# Reshaping a nanobody against a DUF3108 protein

An arginine on one strand of the target, a bacterial DUF3108 domain-containing protein, lay among residues from two of the starting nanobody's loops. Its side chain offered both a positive charge and a flat surface to pack against. All structures and binding outcomes here were computed, and none was measured.

The target: MRLAPFVVLSLAGIAQAQQAKFDVLVKGKKAGVATYAVSPYKGSGRLTRLRIVLADGSISESVSKTDATGAAVGSENSVRRGATGSKEVVTYDGRGDATIVRDKGKGVVVPFDRRGSRKDPSETWFRSVKPKPGTWAVFRALDPRKRVWEEVKVSYVGKRGAGNVVRQQRGGLMTVFTLDDAGIPLVIESGDLRMVRR

The starting nanobody: QVQLQESGGGLVQAGGSLRLSCVASGRNFSNNDFVWFRQAPGKERKFVAAIPGDDTVYAESVKGRFTISRDNAKNTVHLQMNSLKPEDTAVYYCHSYNLATSEEYWGKGTQVTVSS

The predicted pose of the binder on its target:
Amino acid sequence: MRLAPFVVLSLAGIAQAQQAKFDVLVKGKKAGVATYAVSPYKGSGRLTRLRIVLADGSISESVSKTDATGAAVGSENSVRRGATGSKEVVTYDGRGDATIVRDKGKGVVVPFDRRGSRKDPSETWFRSVKPKPGTWAVFRALDPRKRVWEEVKVSYVGKRGAGNVVRQQRGGLMTVFTLDDAGIPLVIESGDLRMVRR
Amino acid sequence: QVQLQESGGGLVQAGGSLRLSCVASGRNFSNNDFVWFRQAPGKERKFVAAIPGDDTVYAESVKGRFTISRDNAKNTVHLQMNSLKPEDTAVYYCHSYNLATSEEYWGKGTQVTVSS
């Protein structure tokens, strides 16, 4: 399994830090563990971290920072396989233009694609009353590996048992989140990858 | 200055055991993940075992023979290596990662040599 940088949708409405641990399964077989953490960032924003350790030796770390509107204000992604590793840092200026730094290289500026909004309307879905099933939102987010702004669609599917199902479509990838009422993941599914909270 | 120091390496006959230790100094590492890597002569550095939080993850080649553990009071991680094989001969490196800060650290390694 290729362990790529993985940006976890964070919809947590909690004002305090939360942490959850996951079993990581690939094609139904346990392949590793993950630790998810979310905390407030500069008031109403969020800082989200996900670290995945796989038995094949792949280790990834994703850090995402969003402001009160859900717009990205920074990210760090690292992947290591044995001694070989890479790190990618993205920062944003006040106009939304991104600077991407890979390892210790020169920063590359990717101007914001102003045909859409960086604000994420789904940011509020777990801070108070959930929207009705079938509600969706779209916004623009940077794919720093491809250096392009892409549309992200987030859909609230509804409750399934104790979980709230949210789908994210981004850059050809569908991810399904089953979230508790506070917006902390219970299950995350994408392709053959499944992470299940302990 | 934060440092990791490995110890416990040496020469051992096949079938024997060694216990490696990795001591972290300079700050409390109870919230850190620890990973053991090894590098055989002429080969790339490879994953051996990790202890993210209180969980354990092992490479298939060592599962059942090696046990990783941690003592947070002493900022120490251990690798108990049993039923050693000549193929386990390598320099063993300790690696630590702090989930909250993204800080990471490497030790300088300790040599393990398993003779037939």
């Amino acid at each position: 399994m290729r362990l790529a940088p993985f940006v976890v949708l964070s919809l947590a409405g909690i004002a305090q830090a939360q942490q959850a641990k996951f079993d990581v399964l690939v094609k139904g077989k346990k392949a590793g563990v993950a630790t998810y953490a979310v905390s407030p960032y500069k008031g109403s924003g969020r800082l989200t971290r996900l670290r995945i350790v796989l038995a094949d030796g792949s280790i990834s770390e994703s850090v995402s920072k969003t402001d009160a509107t859900g717009a990205a204000v920074g990210s760090e992604n690292s992947v290591r396989r044995g001694a070989t590793g890479s790190k990618e840092v993205v920062t944003y200026d006040g106009r939304g233009d991104a600077t991407i730094v890979r390892d210790k290289g020169k920063g590359v500026v990717v101007p914001f694609d102003r045909r859409g909004s960086r604000k994420d309307p789904s940011e509020t879905w777990f801070r108070s009353v959930k929207p009705k099933p079938g509600t969706w939102a779209v916004f623009r987010a940077l794919d720093p590996r491809k250096r392009v702004w892409e549309e992200v669609k987030v859909s609230y599917v509804g409750k399934r048992g104790a979980g709230n199902v949210v789908r994210q479509q981004r850059g050809g990838l569908m991810t399904v989140f089953t979230l508790d009422d506070a917006g902390i993941p219970l299950v995350i599914e994408s392709g053959d990858l499944r992470m299940v909270r302990r | 200055q934060v440092q990791l120091q490995e110890s416990g390496g040496g020469l051992v006959q096949a079938g024997g055991s060694l216990r490696l230790s990795c001591v972290a100094s300079g700050r409390n590492f109870s919230n850190n993940d620890f990973v053991w890597f090894r590098q055989a002569p002429g080969k790339e550095r490879k994953f051996v075992a990790a202890i993210p939080g209180d969980d354990t993850v092992y490479a298939e080649s060592v599962k059942g023979r090696f046990t990783i553990s941690r003592d947070n009071a002493k900022n120490t991680v251990h690798l108990q290596m049993n039923s050693l094989k000549p193929e386990d001969t390598a320099v063993y490196y300790c690696h630590s990662y702090n989930l909250a800060t993204s800080e990471e650290y490497w030790g300088k390694g300790t040599q393990v040599t398993v003779s037939s």

Numbering runs sequentially along each chain rather than by an antibody scheme. That arginine, the target's Arg51, formed a salt bridge with Asp33 in the binder's CDR1 and touched Tyr97 and Leu99 in CDR3. CDR3 also reached the target's Arg49 and Arg80, while CDR2 covered the target's Val33. Every change was made in the nanobody, and each variant was compared with the template, meaning the best design up to that point.

## Valine 35 to isoleucine and serine 102 to lysine

Predicted binding to the target was impaired by this pair. Val35 in CDR1 had rested against the target's Ile59, and Ser102 in CDR3 had hydrogen-bonded to its Arg49. The variant could not be placed reliably, so its contacts are unknown. A lysine beside an arginine may have been repelled, although the bulkier isoleucine could also have been responsible.

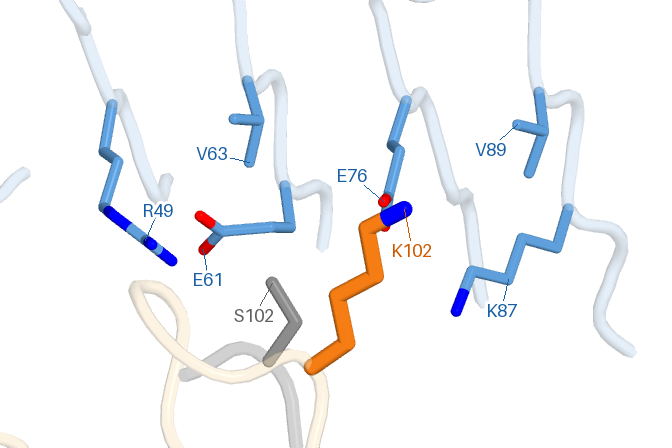
Serine 102 to lysine, laid onto the earlier pose near the target's Arg49 and Glu61, with the old side chain gray, the new one orange and target residues blue. Throughout, dashed lines are the polar contacts of just the one model drawn; the text goes by what most predictions agree on, which may be fewer bonds.

## Aspartate 55 to glutamate, leucine 99 to glutamine, alanine 100 to tyrosine and glutamate 104 to tryptophan

Relative to the template, these four changes lowered the predicted affinity. Asp55 in CDR2 and Glu104 in CDR3 had formed salt bridges with the target's Arg198 and Arg80, while Leu99 and Ala100 bonded to its Arg49 through their backbones. No dependable complex emerged. Removing the charge at 104 or making 99 polar might have hurt, but neither was tested alone.

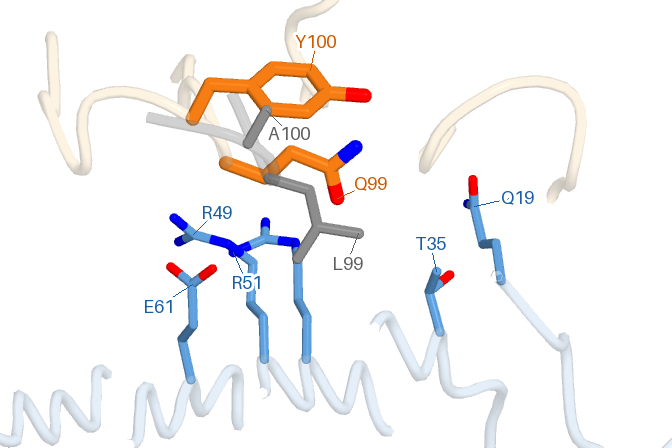
Leucine 99 to glutamine and alanine 100 to tyrosine, with the target's Gln19, Thr35, Arg49 and Arg51.

## Aspartate 55 to methionine, leucine 99 to isoleucine, alanine 100 to leucine and serine 102 to glycine

This variant was predicted to be a far better binder and became the template. Met55 gave up the salt bridge to the target's Arg198 but still packed against it and Val33, and added Lys21. Methionine is flexible and nonpolar, well suited to lying along the hydrocarbon stems of lysine and arginine.

In CDR3, Ile99 kept only the target's Thr35, while Leu100 reached Gln19 and retained the backbone bond to Arg49. Gly102 lost the serine's hydrogen bond, but the backbone of Thr101 now engaged Arg49, and the binder's Asn31 bonded to Gln19. The gain belonged to the four changes as a group.

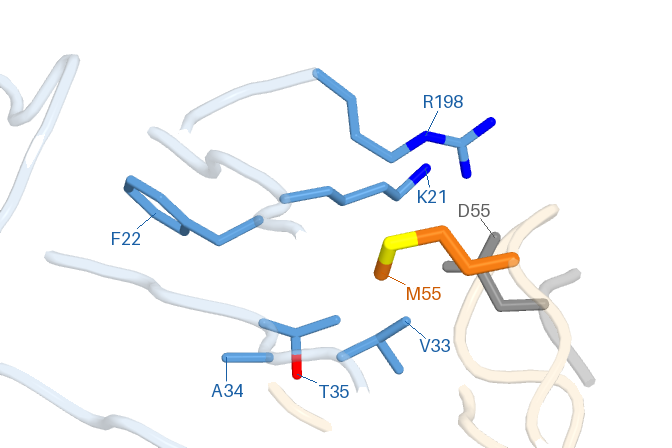
Aspartate 55 to methionine, with the target's Lys21, Phe22, Val33 and Arg198.

## Asparagine 31 to serine, aspartate 33 to tyrosine, alanine 59 to isoleucine and isoleucine 99 to proline

Modelled binding was severely impaired by this set, and the docking became uncertain. In CDR1, Asn31 had bonded to the target's Gln19 and Asp33 had paired with its Arg51. Ala59 in CDR2 had only grazed the target's Ala55, and Ile99 had lain against its Thr35. Losing the acid or constraining CDR3 with proline are plausible causes that cannot be separated.

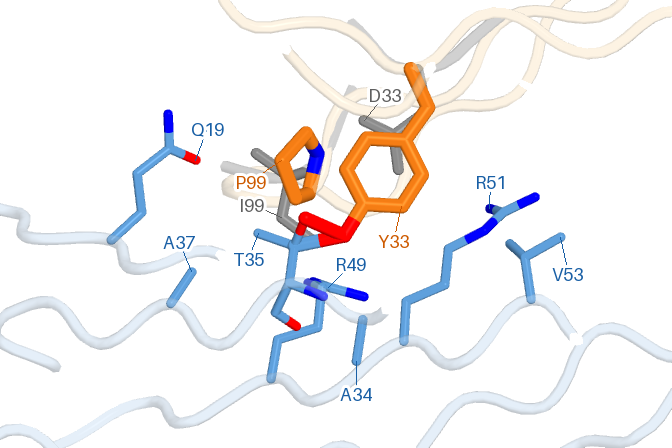
Aspartate 33 to tyrosine and isoleucine 99 to proline, with the target's Gln19, Thr35, Arg49 and Arg51.

## Valine 57 to proline

Proline at this CDR2 position lowered the predicted affinity sharply. Val57 had sat against the target's Gly32, Val33 and Ala55, a small nonpolar patch, and the variant found no convincing placement. Proline is also nonpolar, but it restricts the backbone and lacks an amide hydrogen, so it may have distorted this stretch of the binder.

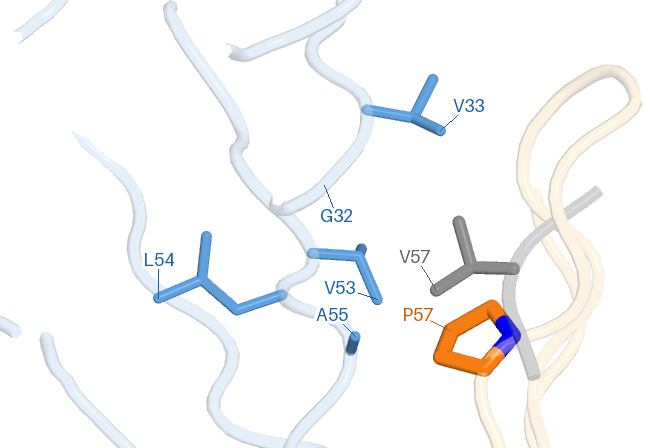
Valine 57 to proline, with the target's Gly32, Val33, Val53 and Ala55.

## Tyrosine 97 to asparagine

The asparagine variant was a far worse binder than the template in the model. Tyr97 had packed against the target's Arg51 and Glu61. Asn97 still touched Arg51 and even hydrogen-bonded to it, and the backbone of the binder's Ile99 gained a bond to Arg49, but the Glu61 contact disappeared. The new bonds apparently could not replace a broad ring against the arginine.

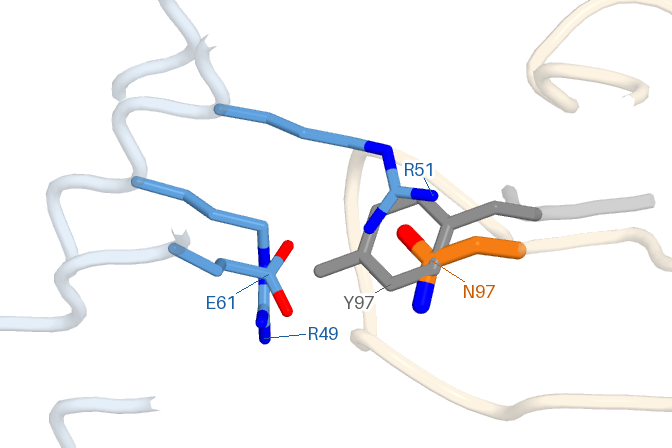
Tyrosine 97 to asparagine, with the target's Arg49, Arg51 and Glu61.

## Tyrosine 97 to phenylalanine and leucine 100 to tyrosine

Predicted binding improved with these two CDR3 changes, and both entered the template. Phe97 kept the target's Arg51 and Glu61 and added Arg49. Tyr100 spread across its Ala17, Gln18, Gln19 and Ala37, whereas leucine had packed only against Gln19. Broader coverage probably helped, though the credit cannot be divided.

Elsewhere, the binder's Asp33 switched from Arg51 to the target's Lys21, which lost its pairing with the binder's Asp54. Asn31 released Gln19, Met55 reached the target's Phe22, and framework Glu44 bonded to the backbone of the target's Ala83.

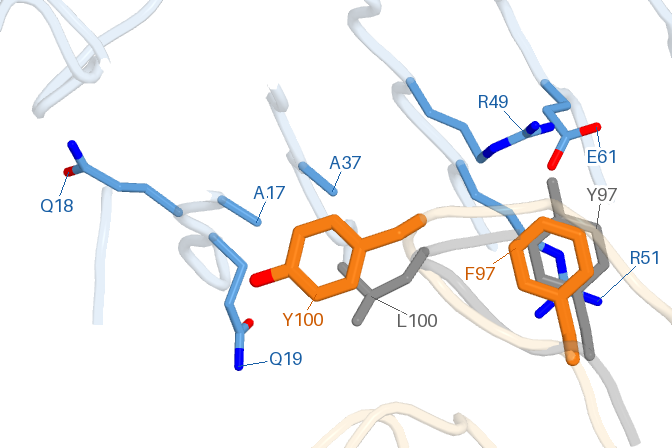
Leucine 100 to tyrosine and tyrosine 97 to phenylalanine, with the target's Ala17, Gln18, Gln19, Ala37, Arg49 and Arg51.

## Phenylalanine 97 to tyrosine, tyrosine 100 to leucine, glycine 102 to glutamate and glutamate 104 to aspartate

Together these changes greatly lowered the computed affinity. The two reversions narrowed the footprint again, with Tyr97 missing the target's Arg49 and Leu100 confined to its Gln19. Glu102 gained a salt bridge to Arg49, but Thr101 lost its backbone bond there. Asp104, one methylene shorter than glutamate, no longer held the target's Arg80. One new ion pair did not rescue the combination.

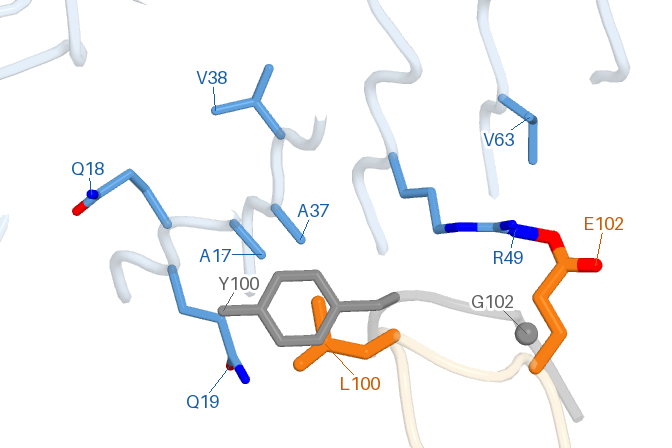
Tyrosine 100 to leucine and glycine 102 to glutamate, with the target's Gln18, Gln19, Ala37 and Arg49.

## Phenylalanine 97 to asparagine

This variant was predicted to bind far less well than the template. Asn97 again hydrogen-bonded to the target's Arg51, but lacked the ring's contacts with Arg49 and Glu61. The binder's Asp33 also lost Lys21, and Met55 lost the target's Phe22 and Asp23, suggesting that the ring helped to seat the other loops.

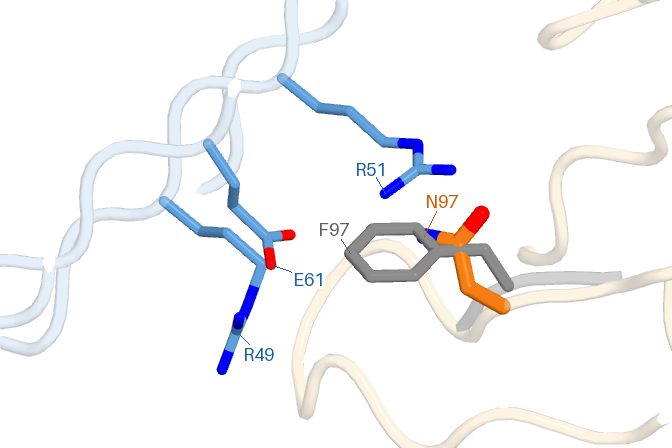
Phenylalanine 97 to asparagine, with the target's Arg49, Arg51 and Glu61.

## Valine 57 to isoleucine, phenylalanine 97 to aspartate, tyrosine 100 to leucine and threonine 101 to aspartate

Predicted binding was badly impaired by these changes, with no reliable arrangement of the two proteins. They enlarged the valine that lay on the target's Val33, Val53 and Ala55, removed both contacting rings from CDR3, and put an acid where Thr101 had bonded to Arg49. Aspartates might seem natural partners for arginines, but here they probably could not offset the lost aromatic surface.

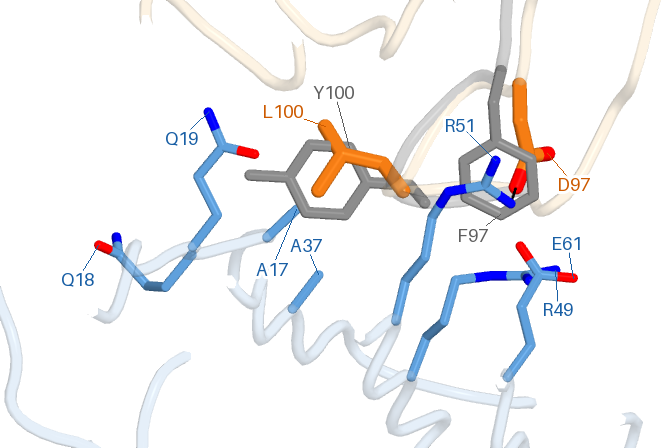
Tyrosine 100 to leucine and phenylalanine 97 to aspartate, with the target's Gln19, Ala37, Arg49, Arg51 and Glu61.

## Phenylalanine 97 to glycine

Removing this side chain lowered the modelled affinity steeply. Gly97 scarcely reached the target's Arg51 and left Arg49 and Glu61 untouched. The binder's Asp33 lost its links to the target's Lys21 and Thr35, and its Glu104 ended up near the like-charged Glu61 of the target. With glycine faring poorly as well as asparagine, the missing ring seemed the likeliest cause.

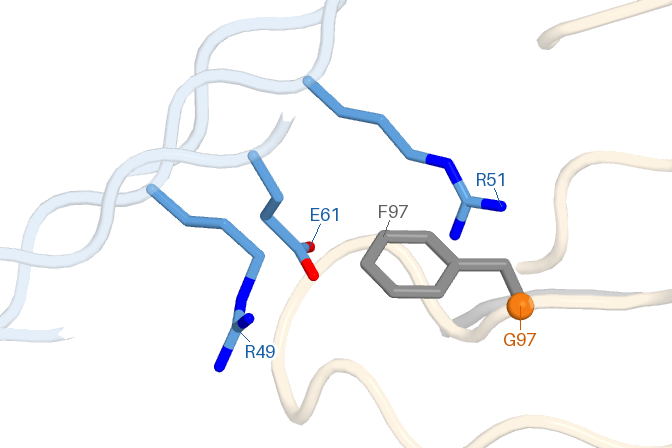
Phenylalanine 97 to glycine, with the target's Arg49, Arg51 and Glu61.

## Valine 57 to glutamate

The glutamate variant was a much poorer binder than the template by prediction. Glu57 formed a salt bridge with the target's Lys30 and touched its Gly32, Val33 and Ala55, but lost Val53. Framework Glu44 also came away from the target's Ala83. Holding a charge against this nonpolar patch may have cost more than the salt bridge returned.

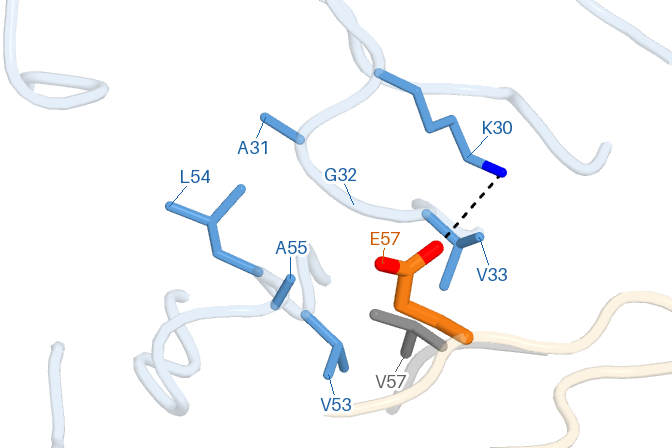
Valine 57 to glutamate, with the target's Lys30, Gly32, Val33, Val53 and Ala55.

## Threonine 56 to glycine and isoleucine 99 to alanine

Computed binding was impaired by this pair. Position 56 in CDR2 made only glancing contact before and after. Ile99 had spanned the target's Gln19, Thr35 and Ala37, whereas alanine kept just Thr35 and added a backbone bond to Arg49. Met55 lost the target's Lys21, and Glu44 lost its Ala83. Reduced packing at 99 is a reasonable explanation, although glycine may also have loosened CDR2.

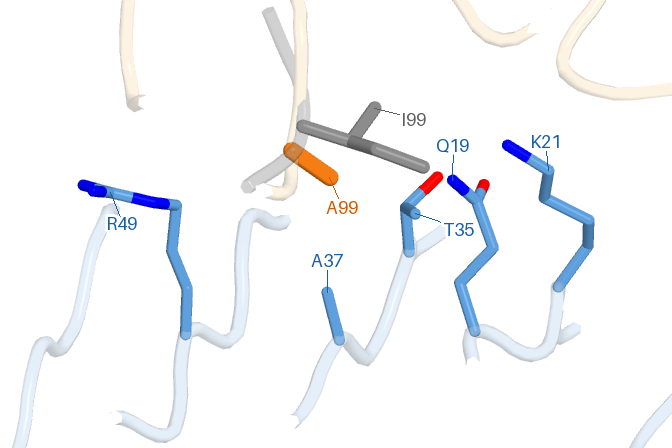
Isoleucine 99 to alanine, with the target's Gln19, Thr35, Ala37 and Arg49.

## Alanine 50 to phenylalanine and tyrosine 100 to asparagine

These two changes lowered the predicted affinity greatly and left the complex poorly defined. Ala50 in CDR2 had just brushed the target's Val53, and there may have been no room for a ring. Asparagine, meanwhile, was probably too small to cover the tyrosine's patch from the target's Ala17 to Gln19 and Ala37. Either could account for the result.

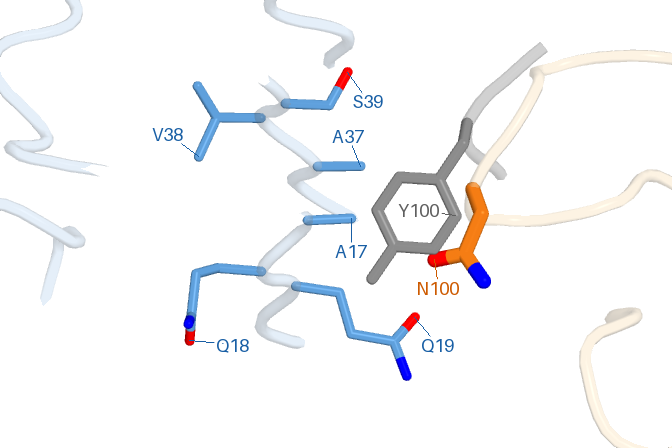
Tyrosine 100 to asparagine, with the target's Ala17, Gln18, Gln19 and Ala37.

## Glycine 53 to alanine and glutamate 104 to glutamine

This variant was expected to be a weaker binder than the template. Ala53 in CDR2 packed against the target's Lys21, which glycine had hardly touched, and the binder's Asp33 moved from that lysine and Thr35 back to Arg51. Neutral Gln104 lost the salt bridge to the target's Arg80 and found no lasting partner. Both the missing charge and the rearrangement around Lys21 may have contributed.

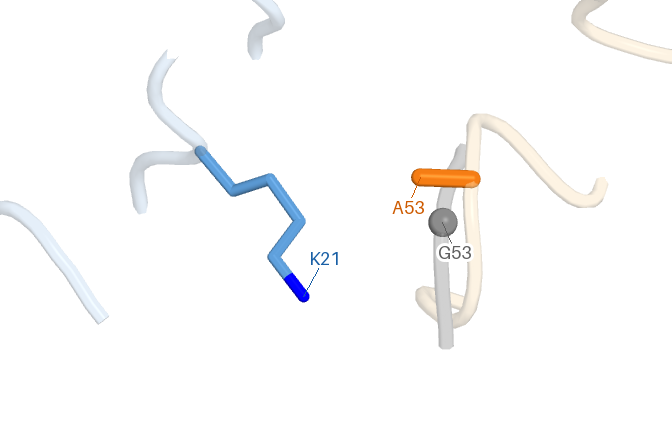
Glycine 53 to alanine, with the target's Lys21.

## Phenylalanine 97 to tryptophan

Predicted binding improved with tryptophan, and this variant became the template. Trp97 stayed on the target's Arg51 and reached Val53, giving up Arg49 and Glu61. The binder's Glu104 added a salt bridge to Arg51, and framework Phe47 gained the target's Ala55. The large, electron-rich indole probably suited the arginine while also covering the nonpolar valine. Because this change came alone, the gain can be assigned to it.

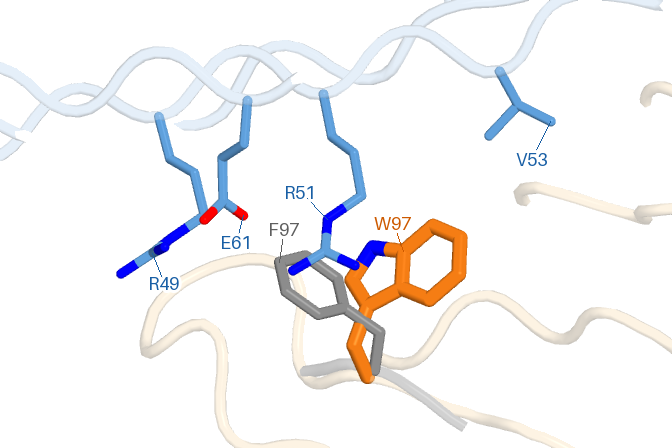
Phenylalanine 97 to tryptophan, with the target's Arg49, Arg51, Val53 and Glu61.

## Glycine 53 to tyrosine, tyrosine 58 to valine, histidine 95 to glutamine and tyrosine 100 to valine

Relative to the template, this set lowered the modelled affinity. Tyr53 bonded to the target's Gln19 and packed on its Lys21 and Thr35, both of which the binder's Asp33 lost. Positions 58 in CDR2 and 95 in CDR3 had little contact either way. Val100 kept the backbone bond to the target's Arg49 but none of the packing on its Ala17, Gln18, Ala37 and Val38. That loss and the displacement of Asp33 were both possible causes.

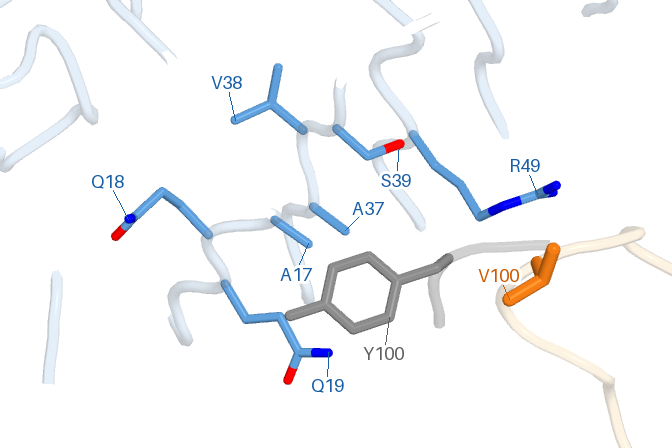
Tyrosine 100 to valine, with the target's Ala17, Gln18, Ala37, Val38 and Arg49.

## What the target wants from a binder

The best design carried Met55, Trp97, Ile99, Tyr100 and Gly102. It had a confidently modelled interface and was predicted to bind far better than the starting nanobody.

Its sequence: QVQLQESGGGLVQAGGSLRLSCVASGRNFSNNDFVWFRQAPGKERKFVAAIPGDMTVYAESVKGRFTISRDNAKNTVHLQMNSLKPEDTAVYYCHSWNIYTGEEYWGKGTQVTVSS

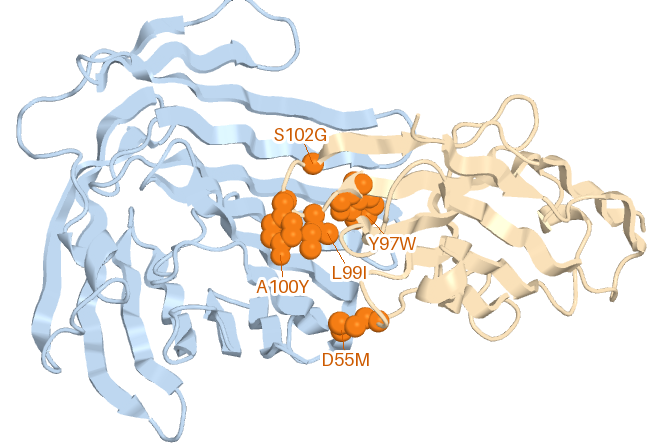
The final complex, with the target pale blue, the binder pale orange and side chains that differ from the start as orange spheres.

The predictions most clearly favored an aromatic ring at binder position 97, against the target's Arg51, with tryptophan preferred to phenylalanine. They also favored keeping valine at 57, on the target's Val33 and Ala55. Single changes supported both conclusions.

With less certainty, because the changes came in groups, they favored methionine at 55 between the target's Lys21 and Arg198, isoleucine at 99 over its Thr35, and tyrosine at 100 beside its Gln18 and Ala37. The preferred design used backbone bonds from 100 and 101 to hold the target's Arg49, with glycine at 102. It kept two acids, Asp33 for the target's Lys21 and Glu104 for its Arg51 and Arg80.

The predictions argued against asparagine or glycine at 97 and proline or glutamate at 57. More tentatively, they disfavored shrinking 99 or 100, enlarging 53, and shortening or neutralizing 104. Although this site is rich in arginine and lysine, an extra salt bridge or hydrogen bond generally did not make up for lost packing.